# Nanobody mutants modelled against an H2TH domain-containing protein

The target was a DNA glycosylase/AP lyase H2TH DNA-binding domain-containing protein from Actinomycetota.

Target sequence: MDQARLAGVGNLIADEALWKAGLDPRRPASSLTTAETRRLHRHLRAVVSDLLERGGSHLGDLLAARVPGGRCPRDGEPLARDQVGGRTTWWCPRHQR

Starting nanobody (VHH), numbered sequentially along the chain: EVQLVESGGGQVETGGSLRLSCQASGSLSSLWLVAWFRQRPGKEREFVATIFILDGATTYGSSVKGRFTISRDNAKSTVYLQMNSLKPEDTAVYYCYALSPRGNSWGQGTQVTVSS

Folding the sequences together gives this model.
Amino acid sequence: MDQARLAGVGNLIADEALWKAGLDPRRPASSLTTAETRRLHRHLRAVVSDLLERGGSHLGDLLAARVPGGRCPRDGEPLARDQVGGRTTWWCPRHQR
Amino acid sequence: EVQLVESGGGQVETGGSLRLSCQASGSLSSLWLVAWFRQRPGKEREFVATIFILDGATTYGSSVKGRFTISRDNAKSTVYLQMNSLKPEDTAVYYCYALSPRGNSWGQGTQVTVSS
């Protein structure tokens, strides 16, 4: 069993959906408005659908940038990287709020 | 982090049924989604089914659509995978996965073996 690969798939879903929704992964769930929650839900559905259609080999716009020195594909901003909720998390500090 | 405990795996003959359970350590309402993945012998892990907690919407992988049903019981903090019309190619370790604002979690997996 490759636990690193299992964790990697879950992190990709989370990172991609939050990046598309423009939500800072460090925000508490209780701080999300109803509109923000619905926006995140829409993007989670889209990410899961892309995973099913692409077999997990192409998870979205952020995947390739999740490397040291990587930049936000939307903004060109250097990506932030930190432990959030016990997982390695990548996000764009410019548009994810 | 939410803890996930799978159960219900085992051996079954072709054409049979099994129901897998995934019990979460806290309320399902704290989660964004719960999903089942599986890893067949010699294969990469593949996505099986998802339930989105906010509205109960479900999605399925093409190889299981029409045969498998994901559902939930909020009172028991449990998500189910009903597997019908089982085939030998459904033999795999099945993993429960949950995603929440506080991160993601995986269960340890439960073996399903479908014999001819």

All structures were computed rather than measured, and every effect on binding should be read as a prediction from those models.

## 1. N104K

N104K was introduced, and predicted affinity for the target worsened. In the starting binder, N104 of CDR3 lay against target G10 and hydrogen-bonded to target N11. The lysine mutant could not be placed reliably on the target, so its contacts were unknown. A long, positively charged side chain may have been a poor substitute for a neutral amide at this site. The starting design remained the running best.

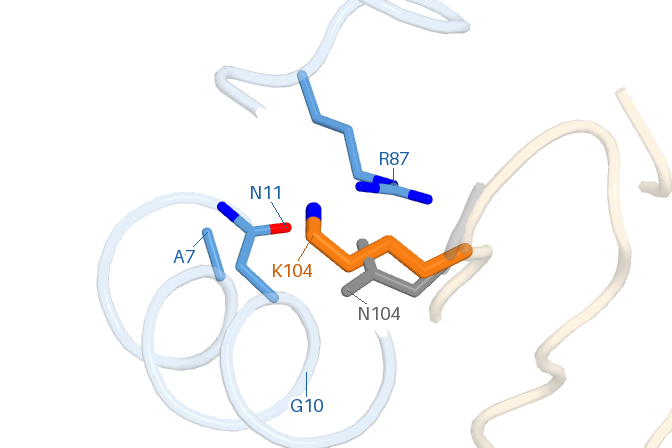
N104K near target A7, G10, N11 and R87, with the old side chain in gray, the new one in orange and target residues in blue. The close-ups each come from a single predicted structure, whose polar contacts are dashed; a bond that most other predictions lack is treated as absent in the text.

## 2. G103N

The G103N variant was predicted to be better able to bind the target. G103, in CDR3, had only grazed target G85 and R87, and the asparagine made no consistent contact. Elsewhere, binder W32 gained contacts with target A14 and L18, and binder L33 with target L44. Binder F37 lost target V9, F47 lost target V48, and Y97 lost its hydrogen bond to the target G10 backbone. Any benefit was probably indirect, perhaps because replacing a flexible glycine restricted the loop. G103N was carried forward.

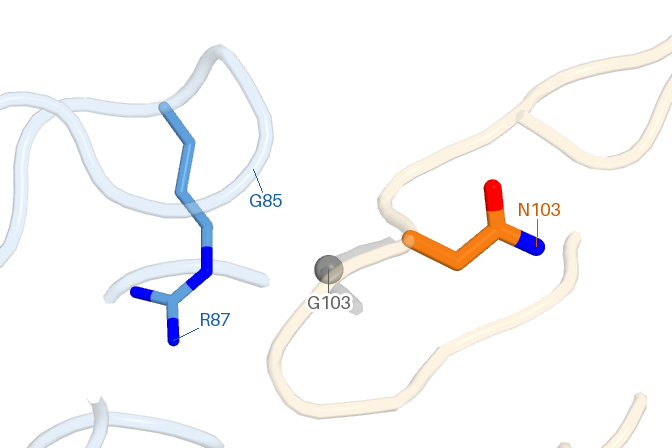
G103N with target G85 and R87.

## 3. F52L + L99P

Carrying F52L + L99P, the binder was predicted to be far weaker than the running best. F52, in CDR2, had rested against H41, L44, R45 and V48 of a target helix, while L99, in CDR3, had touched target G10 and I13. The mutant gave no dependable binding arrangement. Leucine offers less surface than an aromatic ring, and proline constrains the backbone and removes its amide hydrogen. Either edit could have been responsible, and both were discarded.

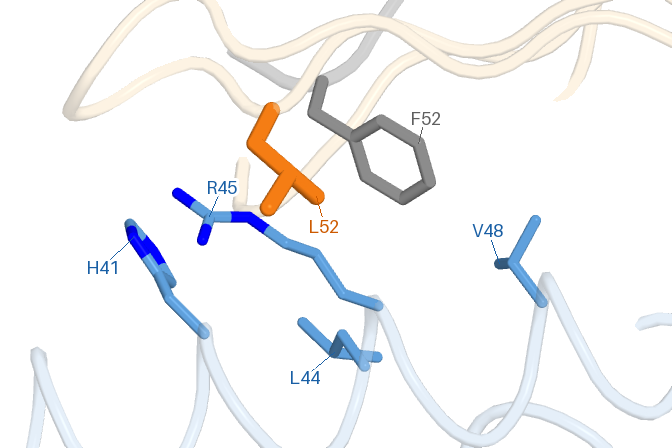
F52L with target H41, L44, R45 and V48.

## 4. A57F + N104Q

With A57F + N104Q installed, the binder was expected to be superior to the running best. In CDR2, F57 retained the alanine's contact with target R45, offering a broad ring that can suit an arginine side chain. In CDR3, N104 had hydrogen-bonded to target N11, whereas the longer Q104 bonded to the target backbone at A7 and G10.

Binder Y97 also gained a contact with target V9 and recovered its bond to the target G10 backbone, while binder L33 lost target L44. Both edits were chemically plausible contributors, but their effects could not be separated. The pair was carried forward.

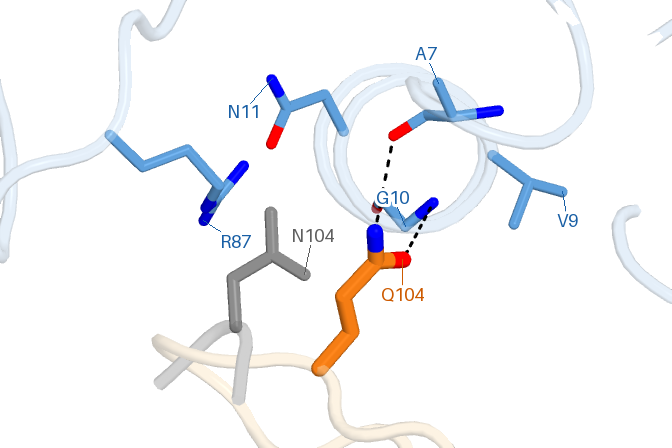
N104Q with target A7, V9, G10, N11 and R87.

## 5. F52W

The F52W variant, set against the running best, was predicted to be a much weaker binder. The phenylalanine had covered target H41, L44, R45 and V48, but with tryptophan the model did not settle on a trustworthy complex. Although the edit preserved aromatic character, the larger indole may have been the wrong shape for this part of the helix. F52 was retained.

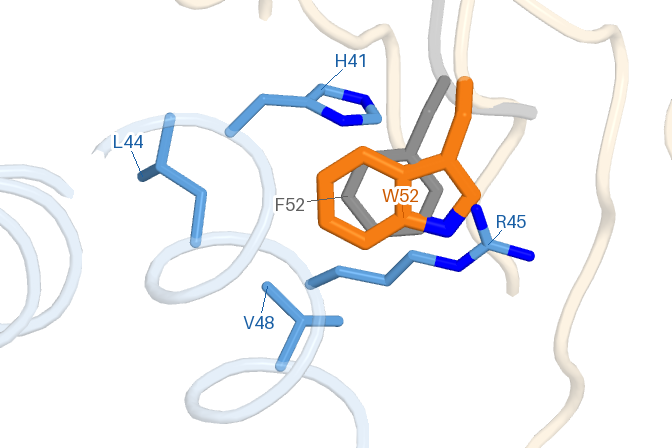
F52W with target H41, L44, R45 and V48.

## 6. W32M

W32M was tested, and computed affinity declined. W32, in CDR1, had contacted target A14 and L44, whereas methionine contacted target L40 and L44. Other binder residues changed partners: F37 moved from target L6 to V9, Y97 from target V9 to G10, and L99 from target G10 to A14. Methionine remained hydrophobic, but its narrow, flexible chain probably filled the space between target helices less well than the broad tryptophan ring. The edit was dropped.

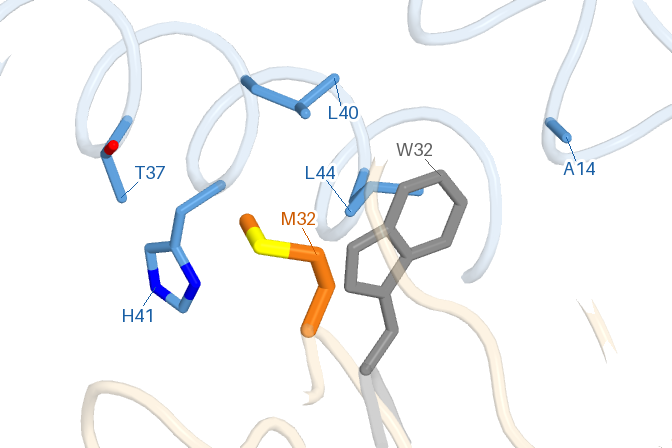
W32M with target A14, T37, L40, H41 and L44.

## 7. L33E

The L33E variant was predicted to leave the binder far less able to bind the target. L33, in CDR1, had made only marginal contact with target V48, and the glutamate mutant had no reliable modelled position. Bringing a carboxylate up to a nonpolar surface would strip away its water without providing a partner for the charge, which may explain the loss. The running best was unchanged.

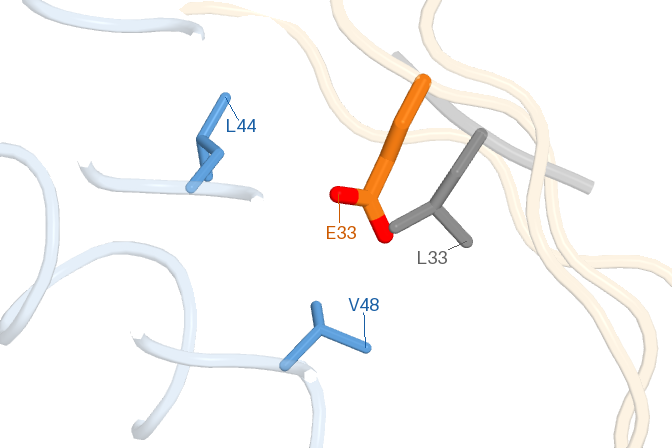
L33E with target L44 and V48.

## 8. L33W

Carrying L33W, the binder was expected to be much weaker than the running best. The edit replaced a leucine that just brushed target V48 with the largest aromatic side chain, and the resulting complex was too uncertain for contacts to be assigned. Hydrophobic character alone was apparently insufficient, and the indole may have exceeded the available space. L33W was not kept.

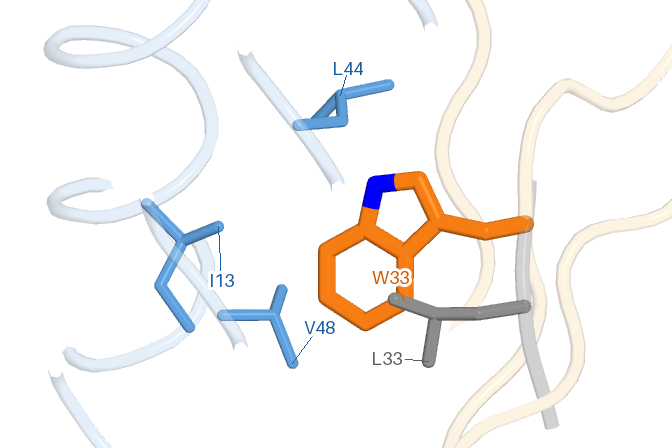
L33W with target I13, L44 and V48.

## 9. L33F

With L33F installed, the binder was predicted to bind more strongly. Where leucine had scarcely reached target V48, phenylalanine nestled against both I13 and V48 of the target. Binder F47, in the framework, also gained a contact with target M1. Together with the glutamate and tryptophan mutants, this suggested a nonpolar space that leucine underfilled and that a single ring could occupy without crowding. L33F was incorporated into the running best.

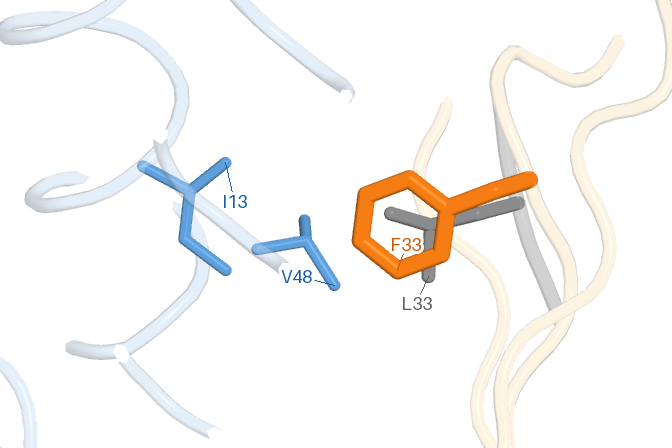
L33F with target I13 and V48.

## 10. F52W

The F52W variant, now set against a running best containing F33, was predicted to be a far weaker binder. This time a complex could be interpreted, and tryptophan touched the same target residues as phenylalanine: H41, L44, R45 and V48. Binder E44 exchanged its contacts with target D2 for a salt bridge to target R5, and binder Q104 gained a hydrogen bond to the target A7 backbone. Binder F37 lost target L6.

These contacts did not account for so large a decline, although a strained fit of the larger ring would be consistent with both tryptophan mutants. The edit was again discarded.

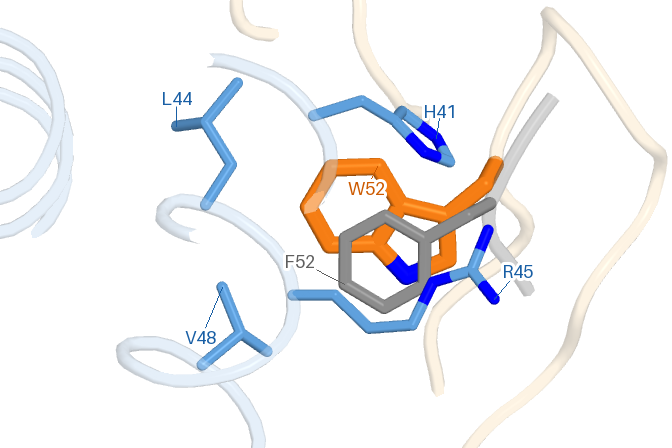
F52W with target H41, L44, R45 and V48.

## 11. F52T

F52T was introduced, and predicted affinity fell sharply. No credible placement on the target emerged. Threonine is short, branched and partly polar, and it probably could not span the surface that phenylalanine had covered across target H41, L44, R45 and V48. With both a smaller and a larger residue faring poorly, position 52 appeared sensitive to size and shape. F52 stayed in place.

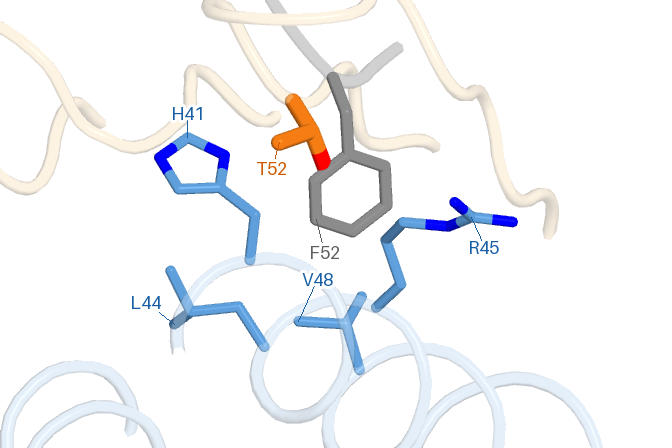
F52T with target H41, L44, R45 and V48.

## 12. F52Y

The F52Y variant was predicted to be about as able to bind the target as the running best. Tyrosine preserved the contacts with target H41, L44, R45 and V48. Around it, binder F33 gained target L44, binder E44 gained target M1, and binder F37 moved from target L6 to L52. Binder F47 lost target M1 and V48. The shared six-membered ring seemed to provide what the site needed, with no evident benefit from the hydroxyl. The running best kept F52.

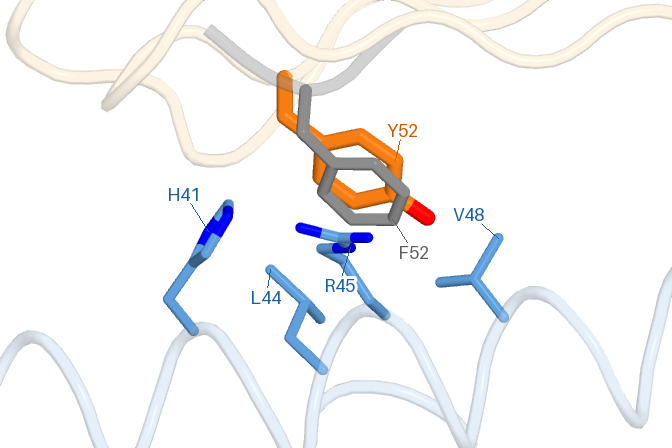
F52Y with target H41, L44, R45 and V48.

## 13. S100G

Carrying S100G, the binder was expected to be stronger than the running best. S100, in CDR3, had no persistent contact with the target, whereas the glycine backbone hydrogen-bonded to target R87. Binder Q104 also came to lie against target R87 but lost its bond to the target G10 backbone, and binder T59 lost target L52. Glycine permits backbone angles that other residues disfavor, which may have let the loop turn toward the arginine. S100G was carried forward.

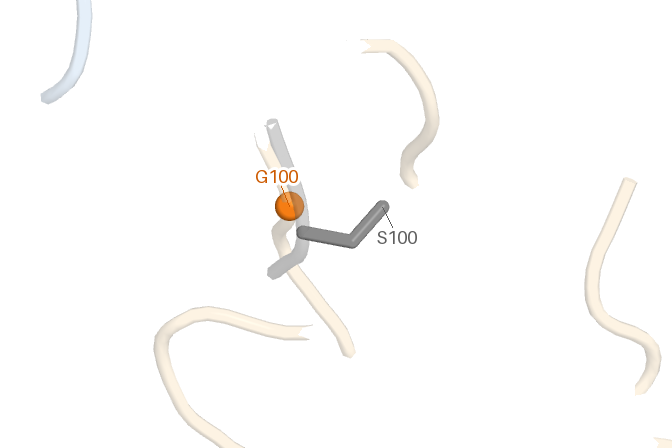
Close-up of S100G, with no target residue near enough to be drawn.

## 14. L54F + G100E

With L54F + G100E installed, the binder was predicted to be inferior to the running best. In CDR2, F54 kept the leucine's contact with target H41 and added target T37. In CDR3, E100 lost the glycine's backbone bond to target R87 and formed no stable replacement, despite carrying a charge complementary to arginine.

Binder P101 also lost its backbone bond to target R87, binder R102 its bond to the target P25 backbone, and binder F47 its contact with target V48. Binder Q104 regained its bond to the target G10 backbone. The pattern suggested a disturbed CDR3 loop, but neither edit was tested alone, so the cause remained uncertain. Both were dropped.

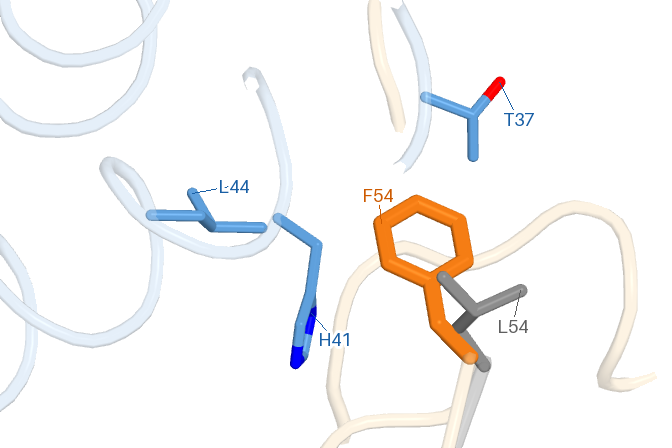
L54F with target T37, H41 and L44.

## 15. F52Y

The F52Y variant, set against the running best that now contained G100, was predicted to be a roughly equivalent binder. Tyrosine contacted target H41, R45 and V48 but no longer target L44. Binder F33 and F37 gained target L52, binder F47 exchanged target V48 and L51 for E53, and binder T50 lost target V48. As before, the neighboring contacts seemed to rearrange around tyrosine without a net advantage, and F52 was retained.

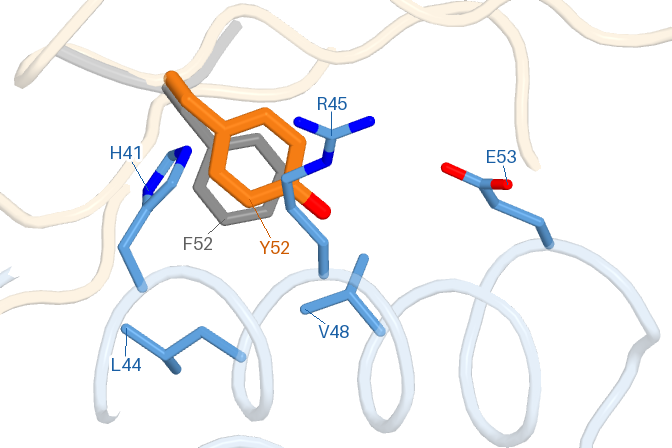
F52Y with target H41, R45, V48 and E53.

## 16. F57Y

F57Y was tested, and predicted affinity was essentially maintained. Both aromatic residues lay against target R45 from this CDR2 position, and the hydroxyl added no new contact. The ring common to both probably supplied the interaction. The running best kept F57.

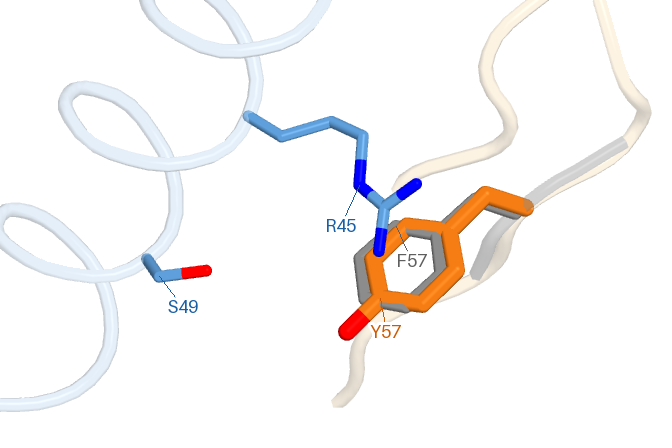
F57Y with target R45 and S49.

## Final design and target preferences

The best design overall was mutant 13, which carried L33F + A57F + S100G + G103N + N104Q. It was predicted to bind far better than the starting nanobody, and its interface was modelled with confidence.

Final sequence: EVQLVESGGGQVETGGSLRLSCQASGSLSSLWFVAWFRQRPGKEREFVATIFILDGFTTYGSSVKGRFTISRDNAKSTVYLQMNSLKPEDTAVYYCYALGPRNQSWGQGTQVTVSS

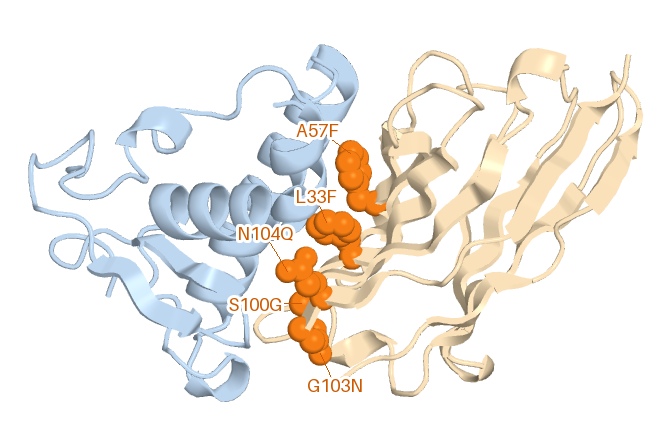
The final complex, with the target in pale blue, the binder in pale orange and the side chains that differ from the start as orange spheres.

The predictions favored well-fitted aromatic residues against the target's helices. Binder position 52, facing target H41, L44, R45 and V48, suited phenylalanine or tyrosine. Position 33 suited phenylalanine, which bridged target I13 and V48, and position 32 preferred tryptophan to methionine against target A14, L40 and L44. At position 57, phenylalanine and tyrosine served about equally beside target R45.

Other parts of the modelled interface were never varied alone. Binder F47 covered target V48, L51 and L52, T50 touched target V48, L54 touched target H41, and L99 met target G10 and I13. Binder D55 provided a hydrogen bond to target H41 and a salt bridge to target R45.

In CDR3, the predictions favored glycine at position 100, whose backbone joined that of P101 in bonding to target R87, while binder R102 bonded to the target backbone at P25, R26 and R27. Asparagine was preferred to glycine at 103, apparently for indirect reasons. A neutral amide suited position 104, where the final glutamine bonded to target N11 and lay against target R87.

The models argued against tryptophan or threonine at binder position 52, glutamate or tryptophan at 33, methionine at 32 and lysine at 104. F52L + L99P and L54F + G100E were disfavored as pairs. Overall, the predictions favored rings sized to each hydrophobic site, together with a CDR3 backbone able to reach target R87.